Mutating an antibody Fv against a DUF4327 family protein

A leucine on a helix of the target, a DUF4327 family protein from Okeania, is touched by both chains of the starting antibody Fv. Around it lie other hydrophobic side chains, charged residues and exposed backbone groups. Nobody has measured binding here: both the structures and the outcomes are computed predictions.

Target sequence: MSQKVIHQMEKFQRQVNSLVESNIIKPTDSIWKIALLFGDKWPYWKKQLQDFDFSMQDPIGEILVVEVWEED

Starting Fv: VH: EVQLVQSGAEVKKPGSSVKVSCKASGGTSRSYLVSWVRQAPGQGLEWMGGIAPVLGTTNYAQKFQGRVTITADESTSTAYMELSSLRSEDTAVYYCARLPLDSKSKDAGRWSWGQGTLVTVSS VL: NFMLTQPHSVSESPGKTVTISCTRSSGNIDRGFVYWYQQRPGSAPTTVIYRNNKRPSGVPDRFSGSIDSSSNSASLTISGLKTEDEADYYCQSVDFDTATFVFGGGTKLTVL

Predicted starting complex, target first:
């Protein structure tokens, strides 16, 4: 996994956390719910999340608890 | 309930641009999507694109990519759709629609529609 | 990307029941929300069903929506048909792979 992708995932994680803190989404919502908020950027983030073994059915909170973005 | 009021009808020449506004009033949602949908005479509804103002993210139907620009001004609760390089086949009624996404909103998951804006493109 | 296919027209007598189908061409219909809109001539569309099967306030309970995963389709059912139900009906869904919105081609309902 490139260093650029790791930095992008950290930025994405902060954006998702900001949405939760603003009560726009809840940590218990499924990841697919954020697709509508990310518009034309969503295919990229969907692909990255799948590469990190996320399912679109997983709760958004699973993104928020990642401490280090790394390939398994 | 959210009420959406759009700008008035316009007559445009081919090759020009049009910018339609959509002002929202009422509603309790703090996050929402705005979509722009058009309907040519005697035709069905066609999604053009939309914006999520909270992130400023847009998405455009491929057919309109490069000709449409959708923006929002949250301070005035107004969304805009600009369509450039107009052709006669762009003659249509243009609708805005708003979907609240806040799970605490009473309006969550329900689209509200503007009254429509007729844009006529003729020489 | 996917398409939503609706019959071009349906007709039925007052008091009867009609069902309008909305079939998704690829992907799974129940991985998103389906909306149904009614449009009378000269008017903006109005929502009659949201999030698959919910009715907005003011929509009669004779309007109902459903999802059938086995046929990859959604349905709008109108029972107890009235002449004022004569309109165009559109389904709409979201493509969660691209975050794009897709409308069906529309169905003209005639109440004879």
């Amino acid at each position: 996994m490139s260093q650029k992708v790791i930095h992008q995932m950290e930025k994405f994680q902060r954006q998702v956390n900001s949405l939760v803190e603003s009560n726009i989404i809840k940590p218990t919502d499924s990841i697919w719910k954020i697709a509508l908020l990310f518009g034309d950027k969503w295919p990229y983030w969907k692909k990255q999340l799948q590469d990190f073994d996320f399912s679109m059915q997983d709760p958004i909170g699973e993104i928020l608890v990642v401490e280090v973005w790394e390939e398994d | 309930e959210v009420q959406l009021v759009q700008s008035g009808a316009e007559v445009k020449k081919p090759g020009s641009s049009v910018k339609v506004s959509c002002k929202a009033s009422g509603g309790t949602s703090r996050s929402y999507l705005v979509s722009w949908v058009r309907q040519a005479p005697g035709q069905g509804l066609e999604w053009m694109g939309g914006i999520a103002p909270v992130l400023g993210t847009t998405n455009y139907a491929q057919k309109f990519q490069g000709r449409v620009t959708i923006t929002a001004d949250e301070s005035t609760s107004t969304a805009y759709m600009e369509l450039s390089s107009l052709r006669s086949e762009d003659t249509a009624v243009y609708y805005c629609a708003r979907l609240p996404l806040d799970s605490k909103s009473k309006d969550a998951g329900r689209w509200s529609w503007g009254q429509g804006t007729l844009v006529t493109v003729s020489s | 990307n996917f398409m939503l296919t609706q019959p071009h027209s349906v007709s039925e007598s007052p008091g009867k029941t009609v069902t309008i189908s909305c079939t998704r061409s690829s992907g799974n219909i129940d991985r998103g929300f389906v909306y149904w809109y009614q449009q009378r001539p000269g008017s903006a569309p109005t929502t009659v069903i949201y999030r698959n099967n919910k009715r907005p306030s003011g929509v009669p309970d004779r309007f109902s929506g459903s999802i059938d995963s086995s046929s990859n389709s959604a349905s709008l059912t109108i029972s107890g048909l009235k002449t004022e139900d004569e309109a165009d009906y559109y389904c709409q869904s979201v493509d969660f792979d691209t975050a794009t919105f897709v409308f069906g081609g529309g169905t003209k309902l005639t109440v004879l």

Binder residues carry H: for the heavy chain or L: for the light chain, and target residues have no prefix. Numbering is sequential along each chain. Each variant is made from, and compared with, the baseline: the best design so far.

1. Problem: H:R30 hydrogen-bonds to the backbone of S22, and H:T58 shares a backbone-to-backbone hydrogen bond with D40. What follows from R to L at position H:30 and T to E at position H:58? Solution: Predicted affinity is about the same, and the baseline stays. H:L30 only grazes S22, while H:E58 keeps the D40 bond, probably because that bond does not use the side chain.

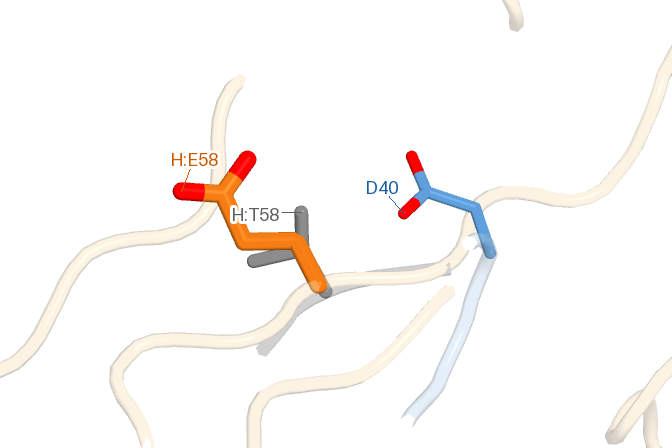
T to E at position H:58 beside D40, with the old side chain gray, the new one orange and the target blue. In every panel, a dashed line is a polar contact in that particular model; the text goes by what most predictions agree on, which may be fewer bonds.

2. Problem: H:T57 bonds to the L37 backbone and rests on F38, H:D102 grazes N23 and I24, and L:R31 grazes Q57. What about T to N at position H:57, D to S at position H:102 and R to L at position L:31? Solution: The variant is expected to be a weaker binder. It cannot be placed reliably, so contacts do not reveal which mutation is responsible.

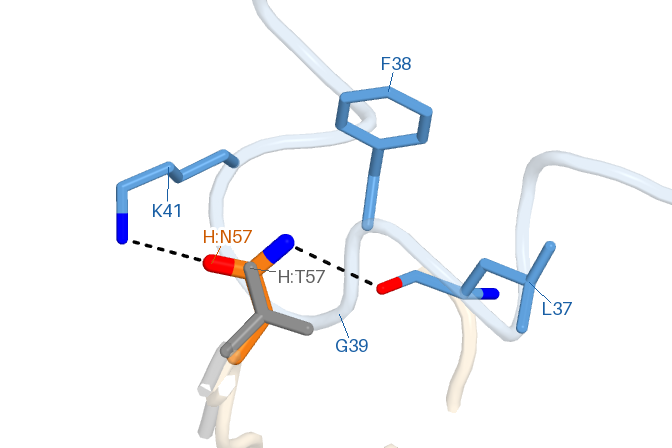
T to N at position H:57, with L37, F38, G39 and K41.

3. Problem: H:L55 sits against L19, L37 and F38. What does L to F at position H:55 do? Solution: It is expected to reduce affinity. No dependable binding arrangement emerges; the ring may fit this hydrophobic patch less well than the smaller leucine.

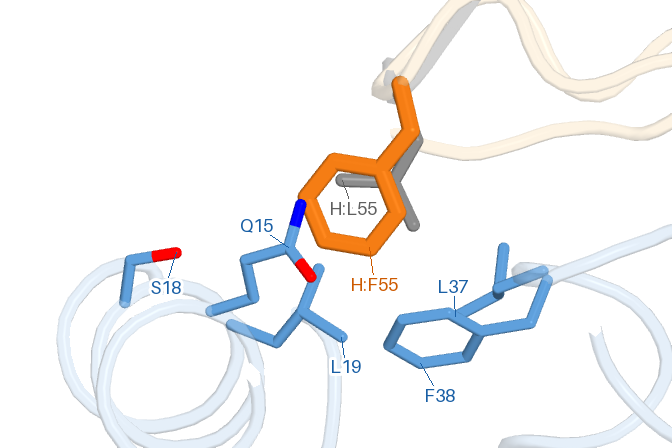
L to F at position H:55, with Q15, S18, L19, L37 and F38.

4. Problem: H:T58 meets D40 backbone to backbone. How does T to I at position H:58 fare? Solution: The predicted effect is negative. The hydrogen bond survives, so the contacts do not explain the loss.

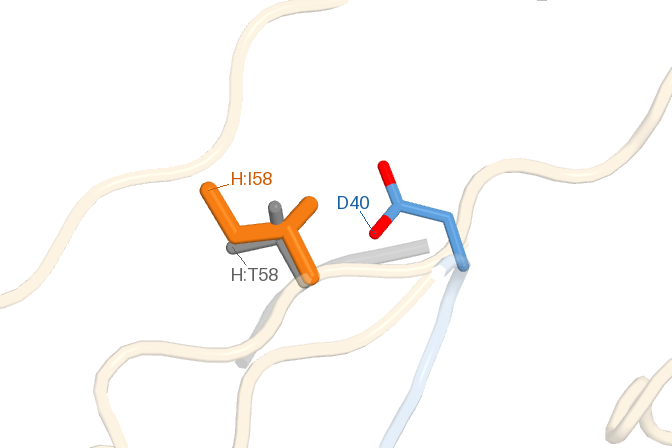
T to I at position H:58, beside D40.

5. Problem: H:T57 contacts L37 and F38, H:T58 bonds to D40, and L:A99 lies against G39. What comes of T to M at position H:57, T to N at position H:58 and A to H at position L:99? Solution: A much weaker binder is expected, and its placement is uncertain. Histidine may crowd the backbone around G39, though no mutation is isolated.

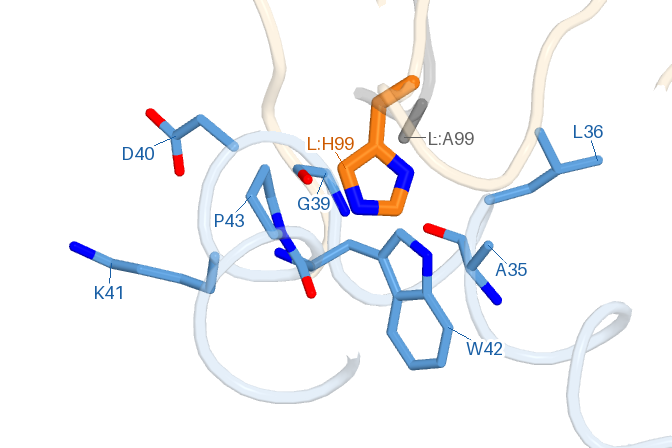
A to H at position L:99, laid onto the earlier design's pose, with A35, L36 and G39 through P43.

6. Problem: H:T57 bonds to the L37 backbone and touches F38, while H:K104 scarcely reaches N23. What about T to I at position H:57 with K to Y at position H:104? Solution: The pair is expected to enhance affinity and enters the baseline. H:I57 loses the bond but lies against F38, G39 and K41, and H:Y104 covers N23, I24 and K26. Elsewhere, H:R30 gains packing and a hydrogen bond at N23, and H:L101 replaces H:L33 against L36. Broader packing probably helps, but the credit cannot be divided.

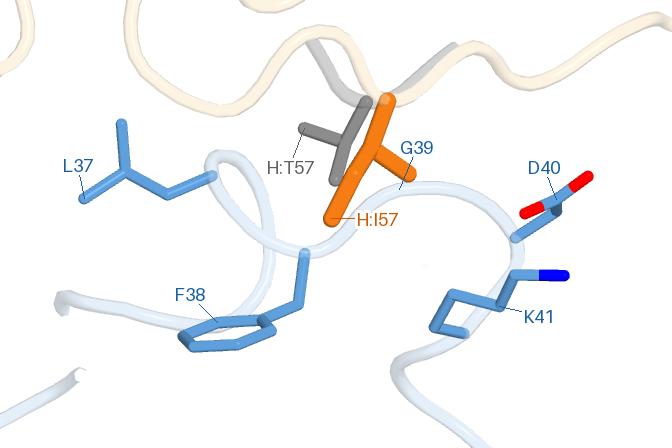
T to I at position H:57, with L37 through K41.

7. Problem: H:S103 now bonds to D29 and the I24 backbone and touches I25 and K26; L:A99 nestles against L36, G39 and W42. What follows from S to L at position H:103 and A to V at position L:99? Solution: The predicted effect is strongly negative, with no trustworthy pose. Either snug site may lack room for a larger residue, and leucine has no hydroxyl to offer D29.

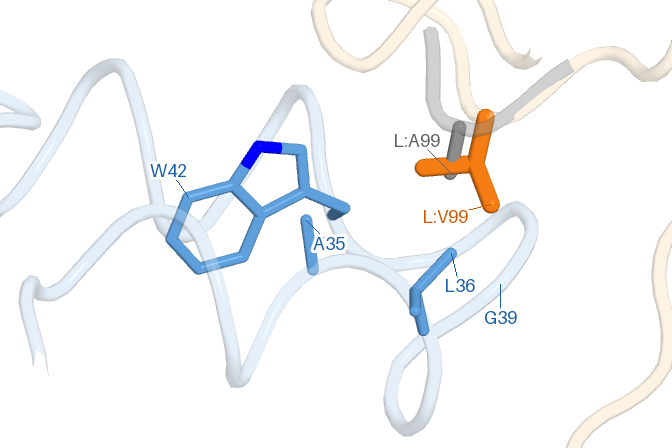
A to V at position L:99, with A35, L36, G39 and W42.

8. Problem: H:T58 bonds to D40, and L:A99 touches L36, G39 and W42. How do T to N at position H:58 and A to R at position L:99 fare? Solution: They are expected to reduce affinity sharply. The new contacts are uncertain, but another loss with a larger residue at L:99 suggests crowding there.

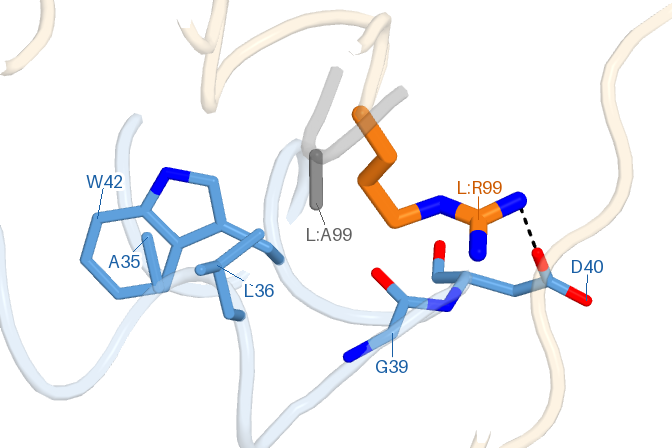
A to R at position L:99, with A35, L36, G39, D40 and W42.

9. Problem: H:I57 touches F38, G39 and K41, and H:L99 grazes L36. H:L101 rests on L36 and L37, its backbone bonded to K33. What about I to F at position H:57, L to G at position H:99 and L to D at position H:101? Solution: This variant is expected to be a far weaker binder, and it finds no reliable placement. Putting a charge against the target's leucines is one plausible cause.

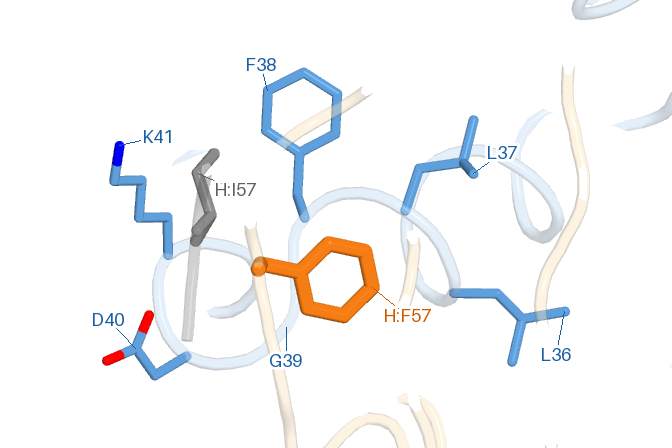
I to F at position H:57, with L36 through K41.

10. Problem: H:L99 grazes L36, and H:D102 rests on I24. What do L to F at position H:99 and D to N at position H:102 do? Solution: Their predicted effect is negative. H:F99 still only grazes L36, and H:N102 just brushes N23 and I24. H:L33 regains L36 and H:S103 bonds to K33, but H:R30 lets go of S22 and N23. A looser hold on that edge may explain the loss.

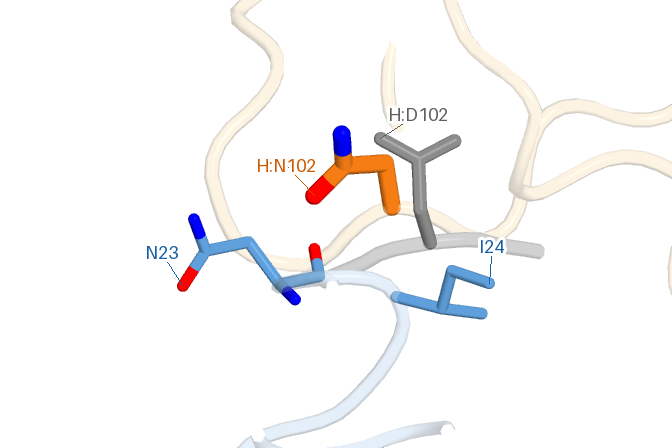
D to N at position H:102, with N23 and I24.

11. Problem: H:V54 lightly touches I24 and L37. What follows from V to F at position H:54? Solution: This single mutation is expected to reduce affinity greatly. No convincing pose remains, which suggests that the space here cannot take a ring.

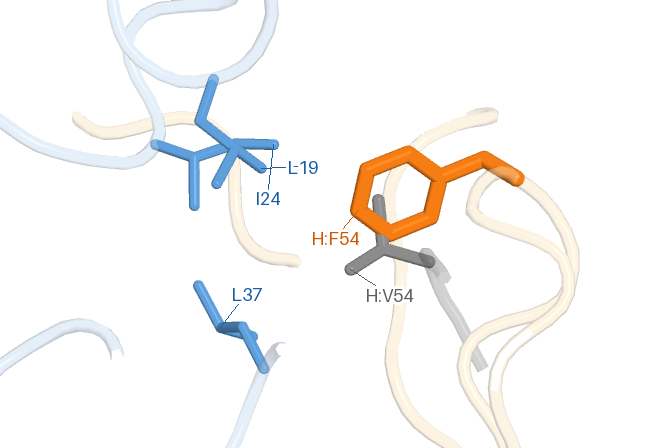
V to F at position H:54, with L19, I24 and L37.

12. Problem: H:L55 rests on L37 and F38, while H:S103 lies along I24 to K26 and bonds to D29. What about L to N at position H:55 and S to T at position H:103? Solution: Much weaker binding is predicted, with the geometry unresolved. Asparagine may suit the hydrophobic patch poorly, or threonine's extra methyl may crowd the target loop.

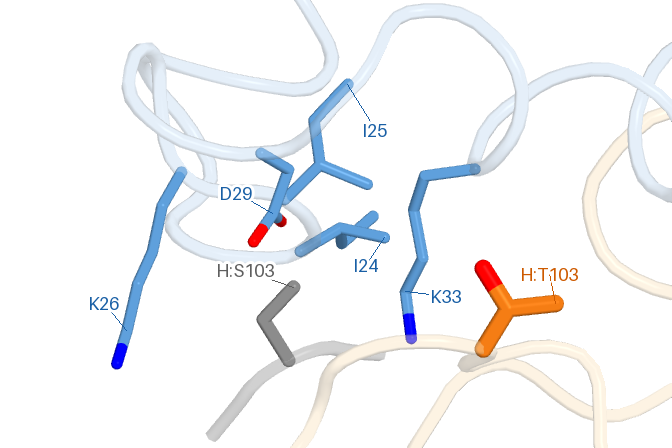
S to T at position H:103, laid onto the earlier design's pose, with I24, I25, K26, D29 and K33.

13. Problem: H:N59 touches G39 and D40, and H:D102 touches I24. How do N to S at position H:59 and D to G at position H:102 fare? Solution: The variant is expected to be a weaker binder. H:S59 keeps only G39, H:G102 skims I24 and K33, H:R30 loses N23, and H:I57 loses G39. These losses apparently outweigh new packing of H:V54 on I24 and a bond from the H:Y60 backbone to D40.

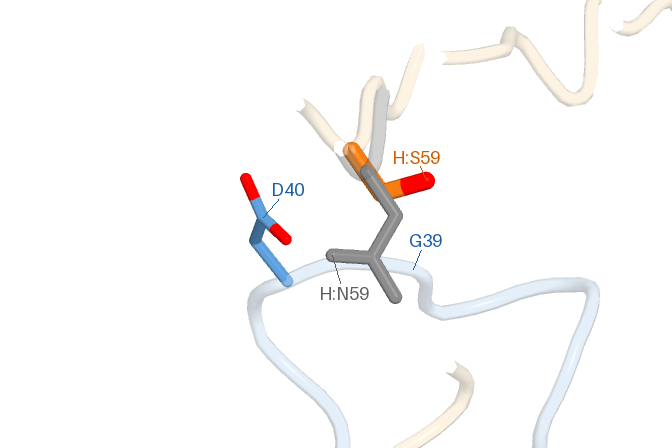
N to S at position H:59, with G39 and D40.

14. Problem: L:F101 sits against L36. What does F to L at position L:101 do? Solution: The predicted effect is neutral, and the baseline stays. L:L101 has no lasting target contact, and some heavy-chain packing on N23, I24 and I25 lapses. The ring seems dispensable.

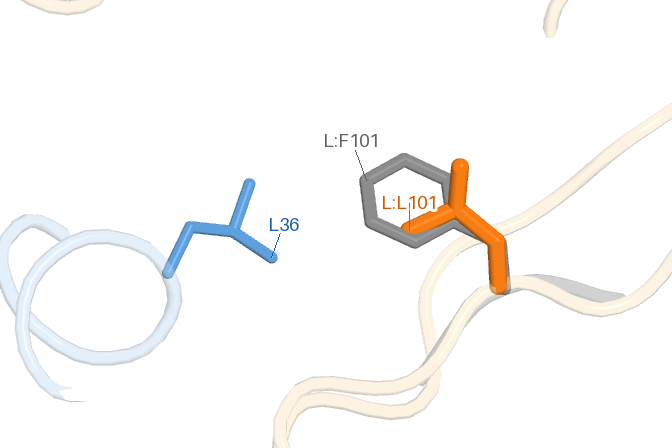
F to L at position L:101, beside L36.

15. Problem: H:I57 lies against F38, G39 and K41. What comes of I to N at position H:57? Solution: The variant is expected to be a stronger binder and becomes the baseline. H:N57 stays against F38 and hydrogen-bonds to K41 and the L37 backbone. Its amide probably satisfies polar groups that isoleucine could only cover. Variant 2 also carries this asparagine, so that loss likely reflects its other mutations or its different background.

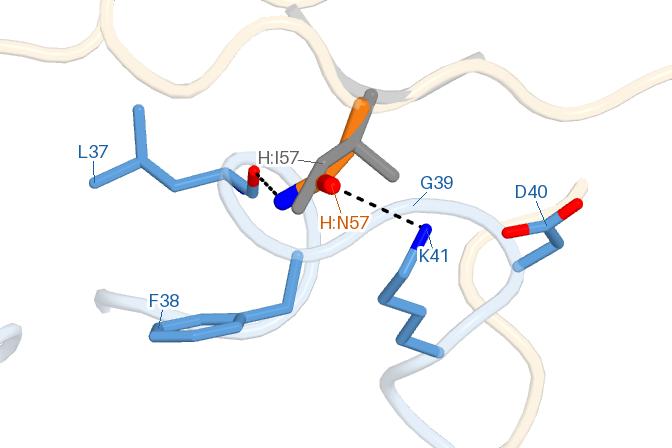
I to N at position H:57, with L37 through K41.

16. Problem: H:L99 grazes L36, L:F96 touches W32 and L36 and bonds through its backbone to W42, and L:D97 forms a salt bridge with K46. What about L to V at position H:99, F to V at position L:96 and D to Y at position L:97? Solution: Together they are expected to reduce affinity. Both valines lose L36, though L:V96 keeps W32 and W42. L:Y97 lies against W32 and K46 without the salt bridge, and H:L101 loses its K33 bond. Lost charge pairing and thinner packing may both contribute.

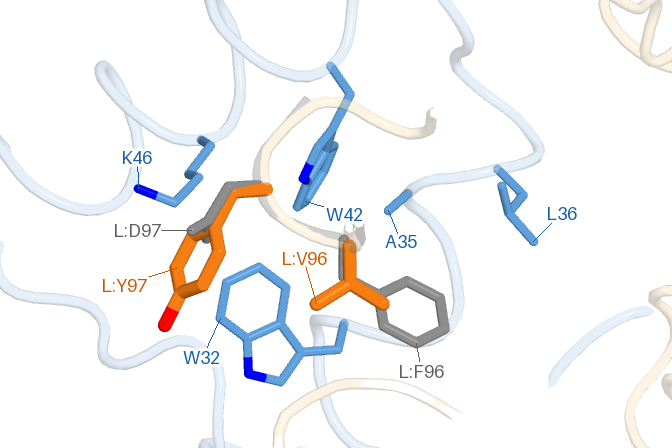
F to V at position L:96 and D to Y at position L:97, with W32, A35, L36, W42 and K46.

17. Problem: H:T58 bonds to D40, and L:V94 touches L36. What follows from T to K at position H:58 and V to I at position L:94? Solution: Affinity is expected to remain much the same, so neither is adopted. Both contacts persist, and the lysine shows no salt bridge to D40, which may be why little changes.

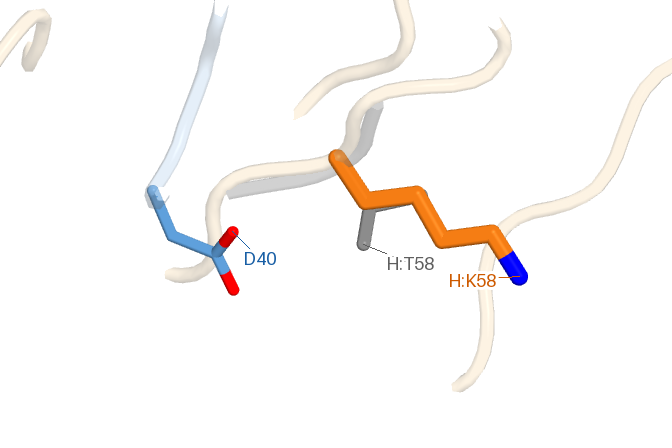
T to K at position H:58, beside D40.

18. Problem: H:T58 bonds to D40, H:W111 has no lasting target contact, and L:F101 touches L36. How do T to K at position H:58, W to M at position H:111 and F to L at position L:101 fare? Solution: The predicted effect is positive, and all three enter the baseline. H:K58 keeps the backbone bond, H:M111 makes no consistent contact, and L:L101 grazes L36. H:L33 gains L36 and L:A99 gains A35, while L:F96 loses L36 and H:L101 loses its K33 bond. The contacts offer no clear explanation. Only the methionine is previously untried, but it is not tested alone.

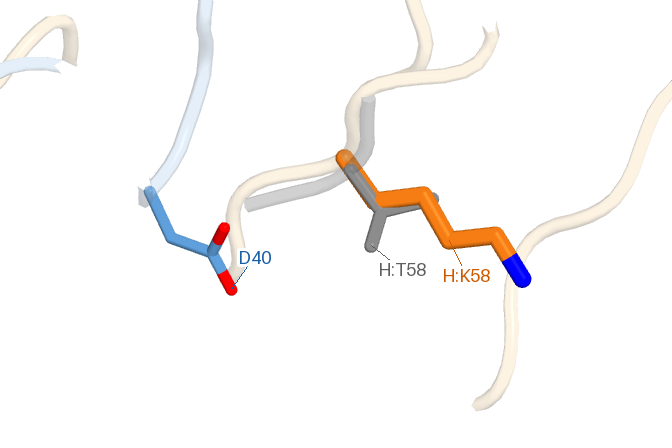
T to K at position H:58, with D40.

Variant 18 is the best design overall. It is expected to be a far stronger binder than the start, although confidence in its predicted interface is only moderate. It differs from the start in carrying H:N57, H:K58, H:Y104, H:M111 and L:L101.

Final Fv: VH: EVQLVQSGAEVKKPGSSVKVSCKASGGTSRSYLVSWVRQAPGQGLEWMGGIAPVLGNKNYAQKFQGRVTITADESTSTAYMELSSLRSEDTAVYYCARLPLDSYSKDAGRMSWGQGTLVTVSS VL: NFMLTQPHSVSESPGKTVTISCTRSSGNIDRGFVYWYQQRPGSAPTTVIYRNNKRPSGVPDRFSGSIDSSSNSASLTISGLKTEDEADYYCQSVDFDTATLVFGGGTKLTVL

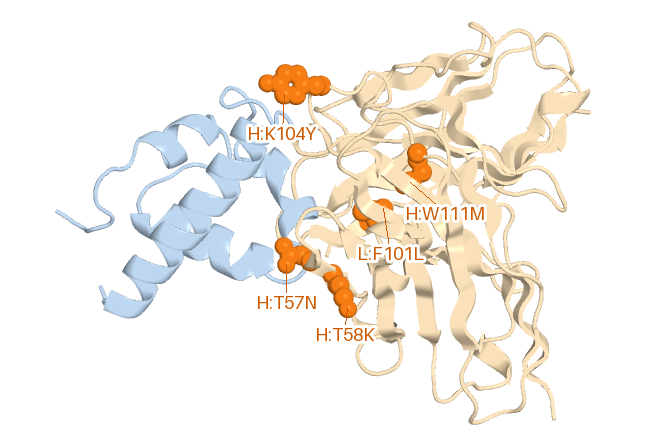
The whole final complex, with the target pale blue, the binder pale orange and side chains that differ from the start as orange spheres.

The predictions favor a binder that covers the target's L36, L37 and F38 with modestly sized hydrophobic side chains: H:L33, H:A52, H:L55, H:L101 and L:V94. Beside this patch, they prefer asparagine to isoleucine at H:57, where an amide can reach K41 and the L37 backbone. H:58 holds D40 through its backbone and accepts threonine, glutamate or lysine, whereas isoleucine lowers predicted affinity.

Along the target loop from N23 to D29, the favored design has aspartate at H:102, a small hydroxyl side chain at H:103 and a broad aromatic one at H:104. On the light chain it keeps phenylalanine at L:96 against W32, an acid at L:97 opposite K46, and alanine at L:99 close to G39. These preferences come from combined mutations, so each is less certain.

The clearest thing to avoid is phenylalanine at H:54 or H:55. More tentatively, the predictions disfavor enlarging L:A99 or H:S103, and placing polar or charged side chains at H:55 or H:101, where leucines meet the target's hydrophobic patch.